Researcher: The target is a DUF306 domain-containing protein from Apibacter: MKKIISSALLILALSFAMQSCNSTKNNNSSKSQSKEIANKLKGTWTLSSIDGITANNAFKGEIPSITFDFNSHKVNGNSGCNQYNGGFSLIGNIFTPTPMMSTFMSCPEVNQENKYIELISKKSTLVLKNNNLQFVQNGKTVLVFTPSAN

The starting design is a 66-residue minibinder: SKYEREFMAAKREARALLKRLMREHRGDGEKVGYLRQYRQQFYELEKQGNPKNMKNLIKLIRLAYE

Folding the sequences together gives this model.
């Protein structure tokens, strides 16, 4: 009992501290937790900020969105002017997209569409906090979404 | 025109990029499958003649593979 705490707890504590994380030690209800995460993520999310800039300042036309479909393992949305889609996997809270496909229209408004596509096309850690969905890359929150109305 | 020359340069770049990536990923059916989708978009943009749209395709492909 004593030795397990010194060795395993230190490793788990370091992992928890580095990830600021989970105290979950030993849980085999992964399919129940996976369904809970999918239920919270499924549906459509509207961009609130990109690289710390509010979406309303970064986009003067349509505001980007992302829709998660856990039946097909696909995402789709608007990137400011164009529509995009791709596949994804979600292992724990690690979002790993496949190559994104997009339409190619010339947008009449100045916006951060290319930056949005760049960020959403990369692996991210997903964080759900206070009804916000955050995409975290290299320890930095790069995208924040709120649930879409309706 | 400058517009036409810009498009022809972007078209050559996109074609070369797709050809190179197809060769590099030969034998990886998943990666080649995505490249085939991008190649289909290249053919559609080729008909449009819009240099900005062709350049945006190049950026998207590079983001996925580079």
């Amino acid at each position: 009992m004593k030795k397990i705490i010194s060795s395993a707890l230190l490793i788990l504590a370091l992992s928890f501290a580095m990830q600021s994380c989970n105290s979950t030690k030993n849980n085999n209800s992964s399919k129940s937790q996976s369904k809970e995460i999918a239920n919270k993520l499924k549906g459509t999310w509207t961009l609130s900020s990109i690289d710390g800039i509010t979406a309303n300042n970064a986009f003067k036309g349509e505001i980007p969105s992302i829709t998660f479909d856990f039946n097909s393992h696909k995402v789709n949305g608007n990137s400011g002017c164009n529509q995009y889609n791709g596949g994804f996997s979600l292992i724990g809270n690690i979002f790993t997209p496949t190559p994104m496909m997009s339409t190619f229209m010339s947008c009449p408004e100045v916006n951060q569409e290319n930056k949005y596509i760049e960020l959403i096309s990369k692996k991210s850690t997903l964080v759900l906090k206070n009804n916000n969905l955050q995409f975290v890359q290299n320890g930095k929150t790069v995208l924040v979404f709120t649930p879409s109305a309706n | 025109s400058k517009y036409e020359r810009e498009f022809m340069a972007a078209k050559r770049e996109a074609r070369a990029l797709l050809k190179r990536l197809m060769r590099e990923h030969r034998g990886d059916g998943e990666k080649v499958g995505y490249l085939r989708q991008y190649r289909q978009q290249f053919y559609e943009l080729e008909k449009q003649g819009n240099p900005k749209n062709m350049k945006n395709l190049i950026k998207l492909i590079r983001l996925a593979y580079e």

Where do they meet?

Modeller: Binder helices 2 and 3 cover the target loop around T98 to F104 and reach a target helix at I117, E118 and S121. The structures and binding effects are all predictions, unmeasured and possibly mistaken. Each design is built on the best so far, called the parent.

Researcher: Would Q37W with Y38L leave predicted binding unaffected?

Modeller: No, it drops sharply. In the parent, both residues touch target M101, and Y38 also meets P99 and hydrogen-bonds to the M100 backbone. Leucine cannot make that bond, but the variant has no reliable pose, and neither substitution can be blamed alone.

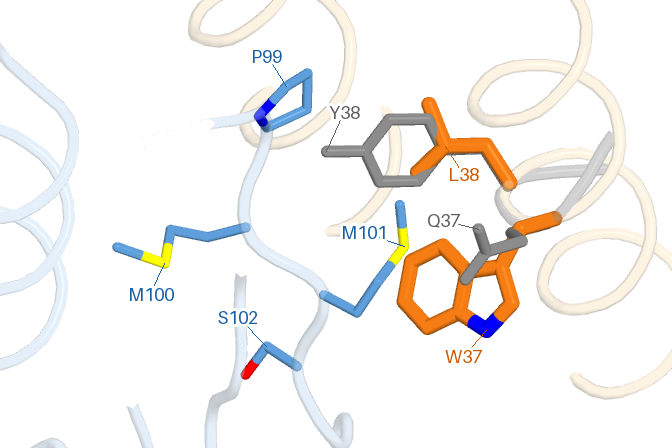
Q37W and Y38L overlaid on the parent's pose, with old side chains gray, new ones orange and target P99 to S102 blue. Each close-up shows one of several predicted models, with close polar atoms joined by dashes; the text follows the consensus of the predictions, so the two can differ.

Researcher: Following Y38I and N53I, how does the binder compare?

Modeller: It is predicted to bind far worse, with no dependable placement. Y38 and N53 hydrogen-bond to the target backbone at M100 and F104, respectively, and isoleucine side chains can replace neither bond.

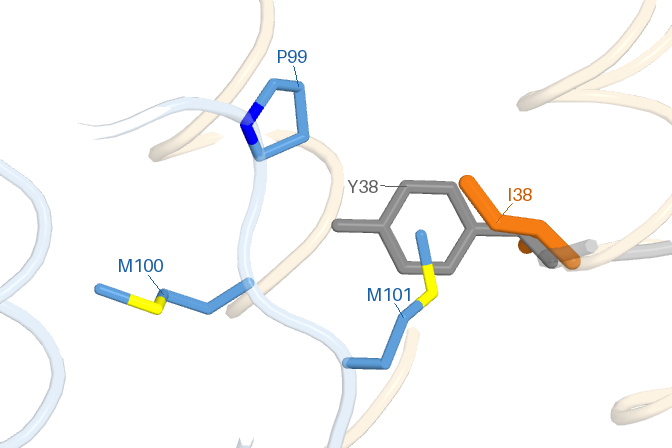
Y38I overlaid on the parent's pose, beside target P99, M100 and M101.

Researcher: Would N53H with K59F be expected to bind more weakly or more strongly?

Modeller: More strongly, the prediction says, so this becomes the parent. H53 keeps the asparagine's packing and backbone bond at target F104, adding contact with M105 and a hydrogen bond to S106. F59 rests on target N114, which lysine only grazed. These gains may outweigh binder L60 losing touch with M100 and M101.

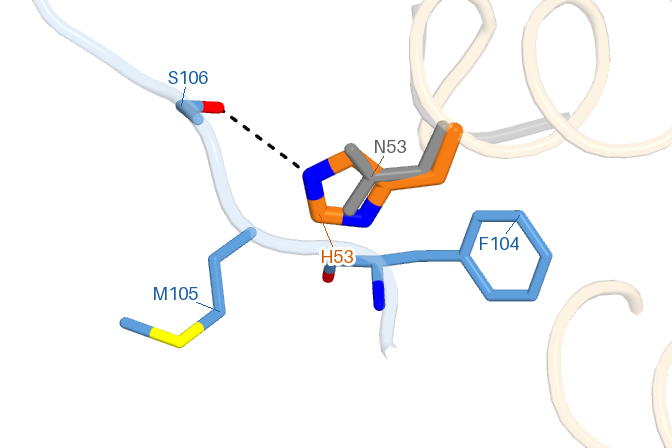
N53H beside target F104, M105 and S106.

Researcher: Does Y34G with F59I retain, exceed or fall short of the parent's modelled binding?

Modeller: It falls far short, and no convincing complex emerges. Y34 lies against target T98, P99 and M101, and F59 against N114, so removing both rings plausibly strips away too much packing surface.

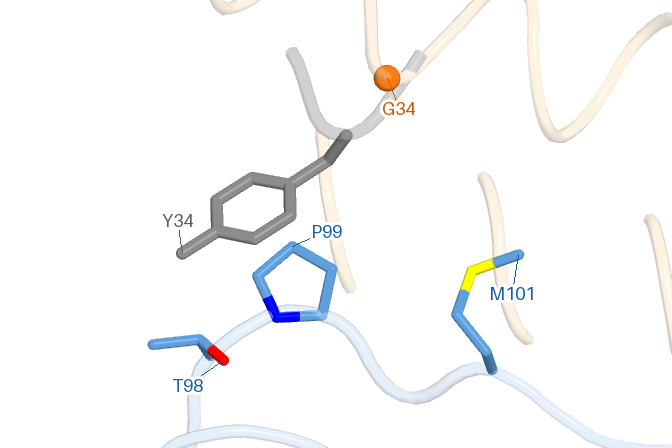
Y34G beside target T98, P99 and M101.

Researcher: What do Y34M and H53A do to complex formation?

Modeller: It is predicted to be strongly disfavoured. Of the tyrosine's target partners, methionine keeps only M101. Alanine loses the histidine's hydrogen bonds and scarcely reaches F104. Binder Q41 gains contact with M101, apparently too little to compensate.

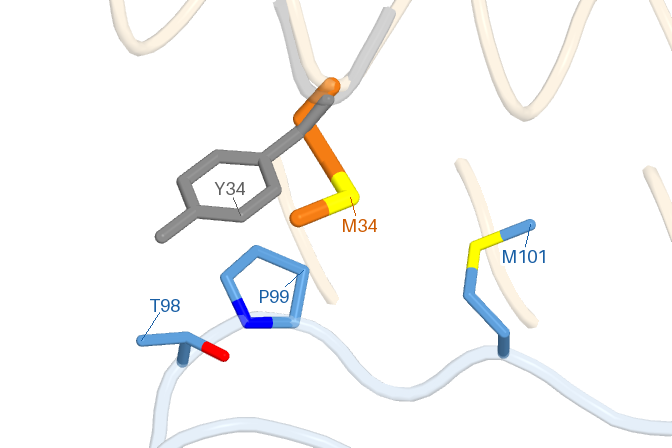
Y34M with target T98, P99 and M101.

Researcher: Is Y38K with L57Q likely to gain or lose predicted affinity?

Modeller: To lose a great deal, leaving no trustworthy pose. Lysine replaces a ring lying on target P99 and M101 with a flexible, charged chain, while glutamine makes a neighbour of target F104 polar. Either could spoil hydrophobic packing.

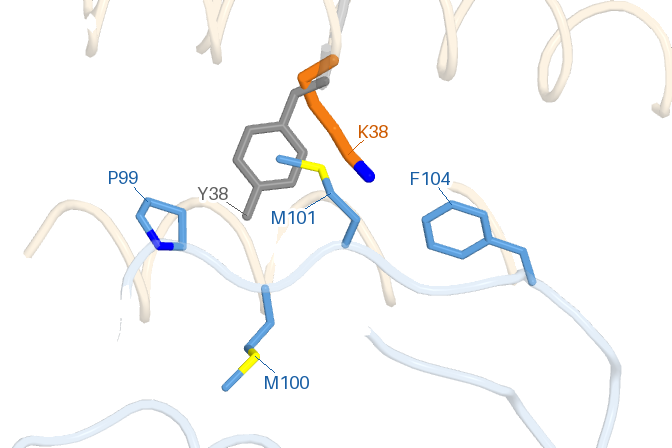
Y38K overlaid on the parent's pose, near target P99, M100, M101 and F104.

Researcher: Would F59T alone leave things unchanged?

Modeller: No, predicted binding drops. Phenylalanine leans on target N114, whereas threonine makes no lasting contact, which suggests this position needs a larger side chain to reach the target helix.

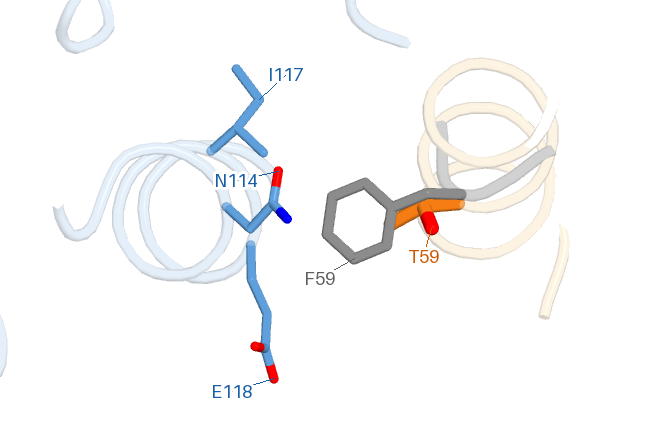
F59T beside target N114, I117 and E118.

Researcher: After Y34F and L63D, how does the design compare with the parent?

Modeller: It is expected to bind far worse, and its position is uncertain. Y34, on the target loop, loses only its hydroxyl. L63 sits against target I117, E118 and S121, where aspartate could lose packing and repel E118, though the two effects cannot be separated.

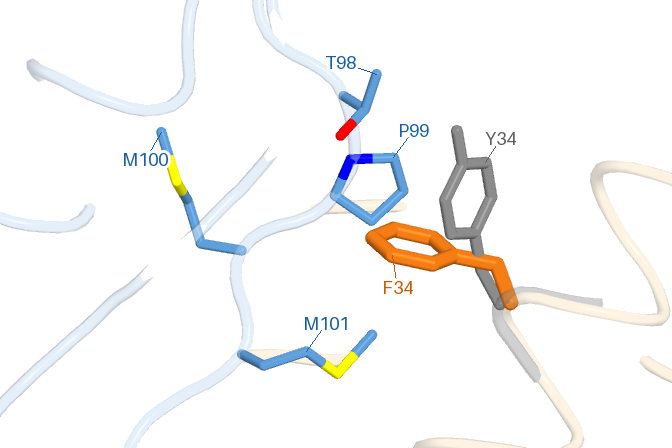
Y34F overlaid on the parent's pose, beside target T98 to M101.

Researcher: Would modelled binding be weaker or stronger with L57Y and L60I?

Modeller: Much weaker, most likely. Both positions still touch target F104, and position 60 trades S102 for I117. The contacts do not explain so large a loss.

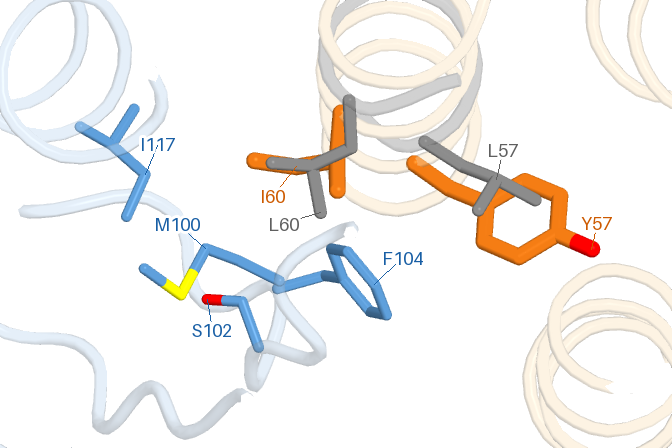
L57Y and L60I among target M100, S102, F104 and I117.

Researcher: Does Q37W with K52I match, exceed or fall short of the parent?

Modeller: Its predicted binding falls far short. Tryptophan keeps the glutamine's contact with target M101, and position 52, previously free, merely brushes S106. Meanwhile binder Y38 loses M101 and Q41 loses its bond to the S102 backbone, perhaps because the bulky indole disturbs its neighbours.

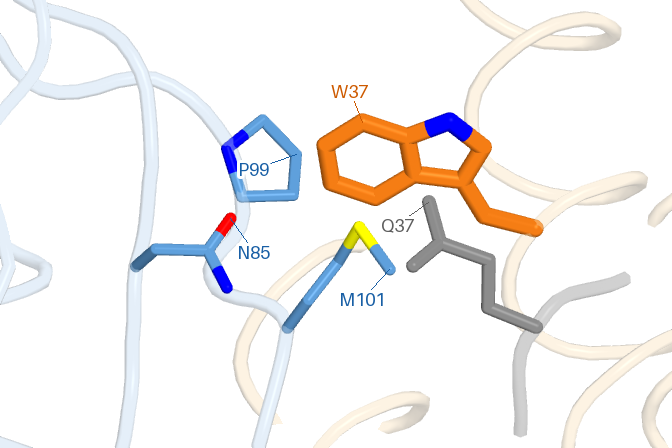
Q37W beside target N85, P99 and M101.

Researcher: How do Y38H and L45F affect complex formation?

Modeller: It is predicted to be heavily disfavoured, with no credible arrangement. Histidine may be too short for the tyrosine's bond to target M100, and phenylalanine may crowd target F104 where leucine fits.

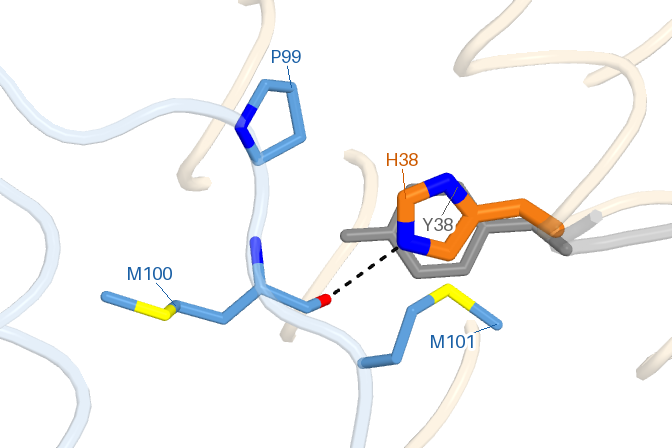
Y38H beside target P99, M100 and M101.

Researcher: Should L60R gain or lose computed affinity?

Modeller: It is likely to lose some. Leucine touches target S102 and F104; arginine keeps F104, hydrogen-bonds to S102 and reaches I117. Placing a charge among hydrophobic side chains may cost more than those contacts return.

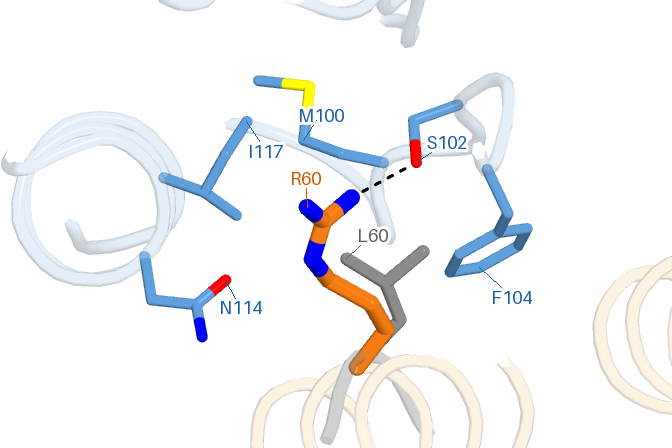
L60R among target S102, F104 and I117.

Researcher: Would Y3R with Q41N leave predicted binding unaffected?

Modeller: No, it rises, and both substitutions are carried forward. Position 3, in binder helix 1, has no stable target contact before or after. N41 stays against target F104 but lacks the glutamine's bond to the S102 backbone, and binder L60 also loses S102. The contacts leave this gain unexplained.

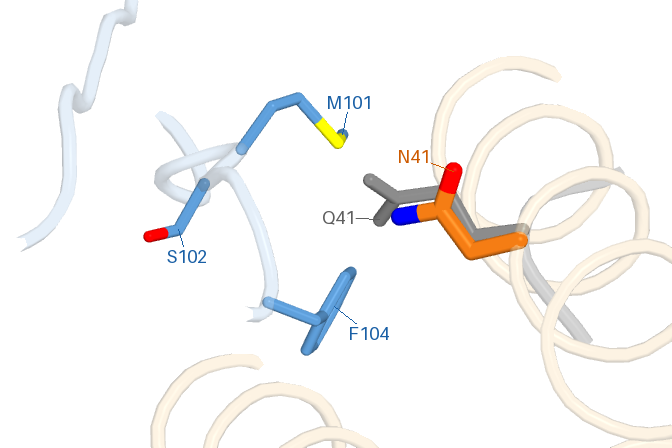
Q41N beside target M101, S102 and F104.

Researcher: Following L45I and L63K, how does the binder compare?

Modeller: It is predicted to bind far worse. Position 45 still meets target F104, but K63 gives up I117, E118 and S121 and only skims K122, a like charge. The binder shifts, its H53 losing a bond to S106 and its N56 losing F104. L63 may therefore help hold the binder in register.

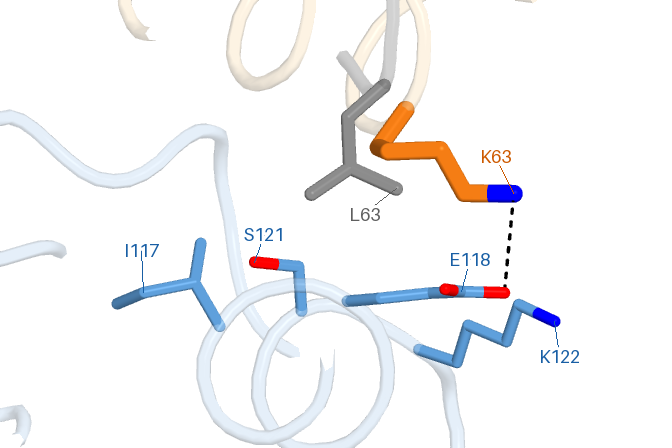
L63K beside target I117, E118, S121 and K122.

Researcher: Would N56R be expected to bind more weakly or more strongly?

Modeller: More strongly, by the prediction, making it the new parent. Asparagine touches only target F104. Arginine keeps that, lies against N82, hydrogen-bonds to S102, N114 and the T103 backbone, and forms a salt bridge with E113. Its length and charged tip appear well matched to this polar patch.

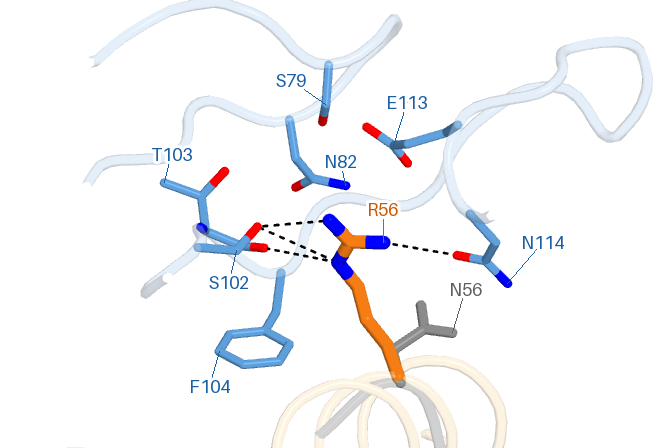
N56R among target N82, S102, T103, F104, E113 and N114.

Researcher: Does Y34I with R56H retain, exceed or fall short of that modelled binding?

Modeller: It falls short. Isoleucine keeps target P99 but loses T98 and M101. Histidine keeps F104 and the N114 bond, but loses the rest of the arginine's network, including the salt bridge. Both shorter side chains may contribute.

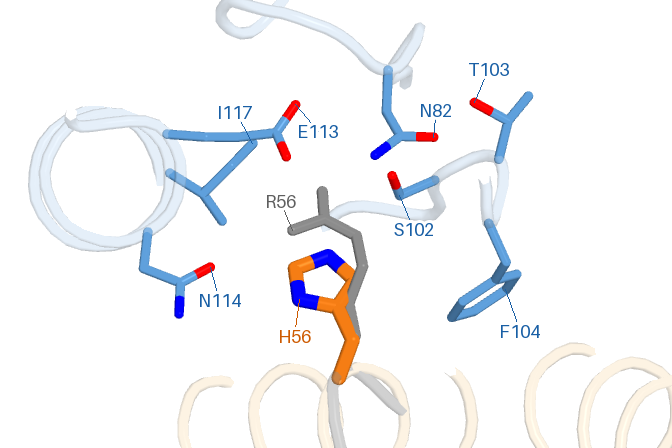
R56H near target N82, F104, E113 and N114.

Researcher: What does Q37W alone do to complex formation?

Modeller: It is predicted to be disfavoured. Either residue touches target M101, but with tryptophan present, binder Y34 loses that contact. Again, the large ring seems to compete with a neighbouring tyrosine.

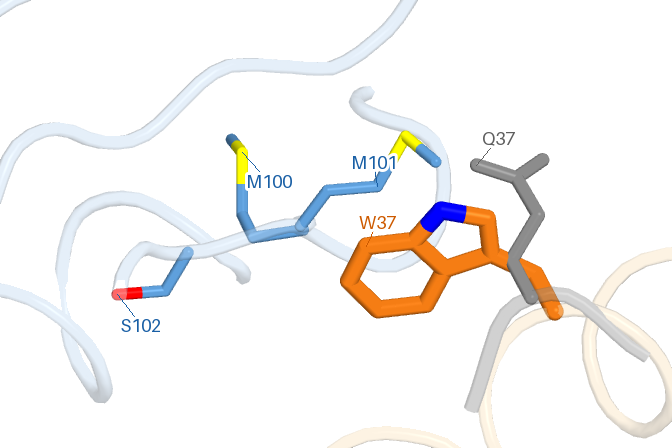
Q37W beside target M100, M101 and S102.

Researcher: Is H53S with L60K likely to gain or lose predicted affinity?

Modeller: To lose a lot, and the binder cannot be placed reliably. Serine is probably too short for the histidine's contacts along target F104 to S106, while lysine puts a charge where leucine meets the F104 ring.

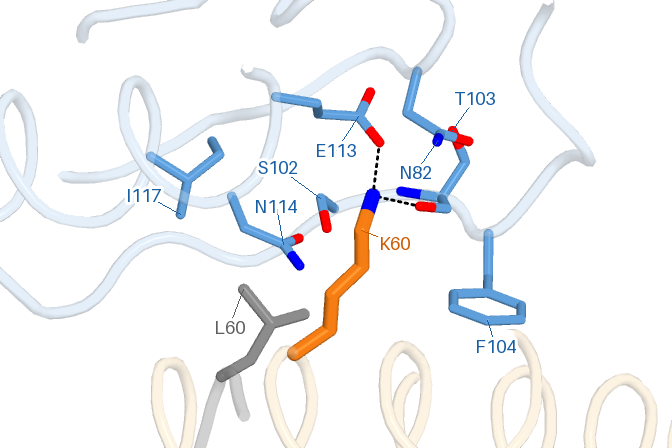
L60K near target S102, F104, N114 and I117.

Researcher: Would H53Q with L60M leave predicted binding unaffected?

Modeller: Yes, essentially, so the parent stays. Glutamine keeps packing against target F104 and bonds to the M105 backbone in place of the histidine's bonds to F104 and S106. Methionine keeps F104 and adds M100 and S102, while binder R56 loses N82 and F59 loses a contact it has with I117 in the parent. Gains and losses may cancel.

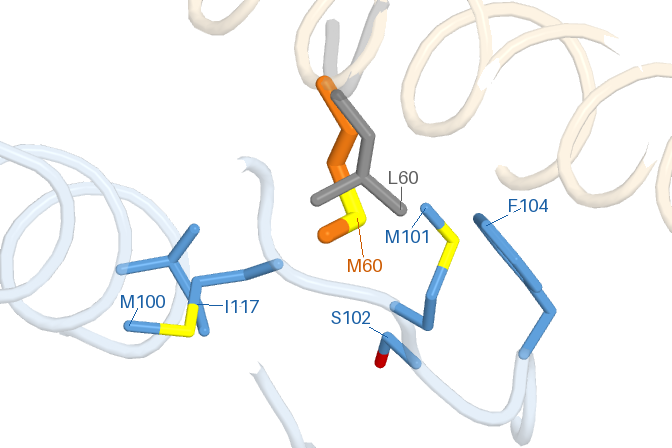
L60M among target M100, S102 and F104.

Researcher: Which design is best overall?

Modeller: The one carrying Y3R, Q41N, N53H, N56R and K59F, predicted to bind far better than the start: SKREREFMAAKREARALLKRLMREHRGDGEKVGYLRQYRQNFYELEKQGNPKHMKRLIFLIRLAYE

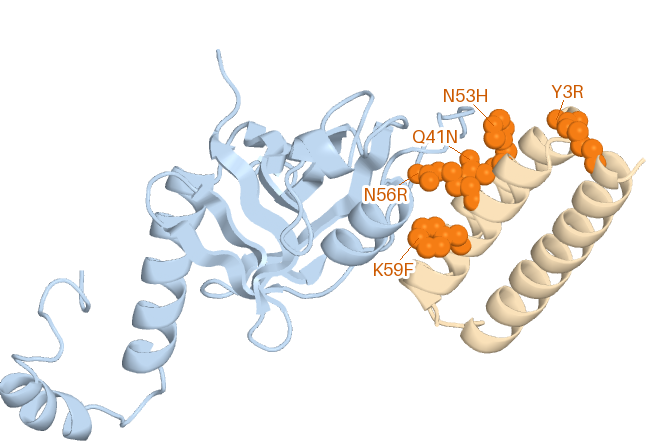
The final complex, with the target pale blue, the binder pale orange and side chains that differ from the start as orange spheres.

Researcher: What does this target want from a binder?

Modeller: The predictions favour surrounding target F104 with binder N41 and leucines 45, 57 and 60, alongside side chains that both pack and hydrogen-bond. H53 bonds to the target loop, and R56 reaches the polar patch around E113. Glutamine at 53 with methionine at 60 is tolerated. On one flank, binder Y34, Q37 and Y38 cover target T98 to M101, with A64 on P99. On the other, a ring at 59 and leucine at 63 rest on the target helix.

They disfavour tryptophan at 37, threonine at 59 and arginine at 60, each seen alone. Every design replacing Y34, Y38, L45, L57 or L63 also fares worse, though always with a second substitution, so the case for keeping each is less direct. Charge appears to help where it finds an opposite partner, as at 56, and is best kept out of the hydrophobic contacts.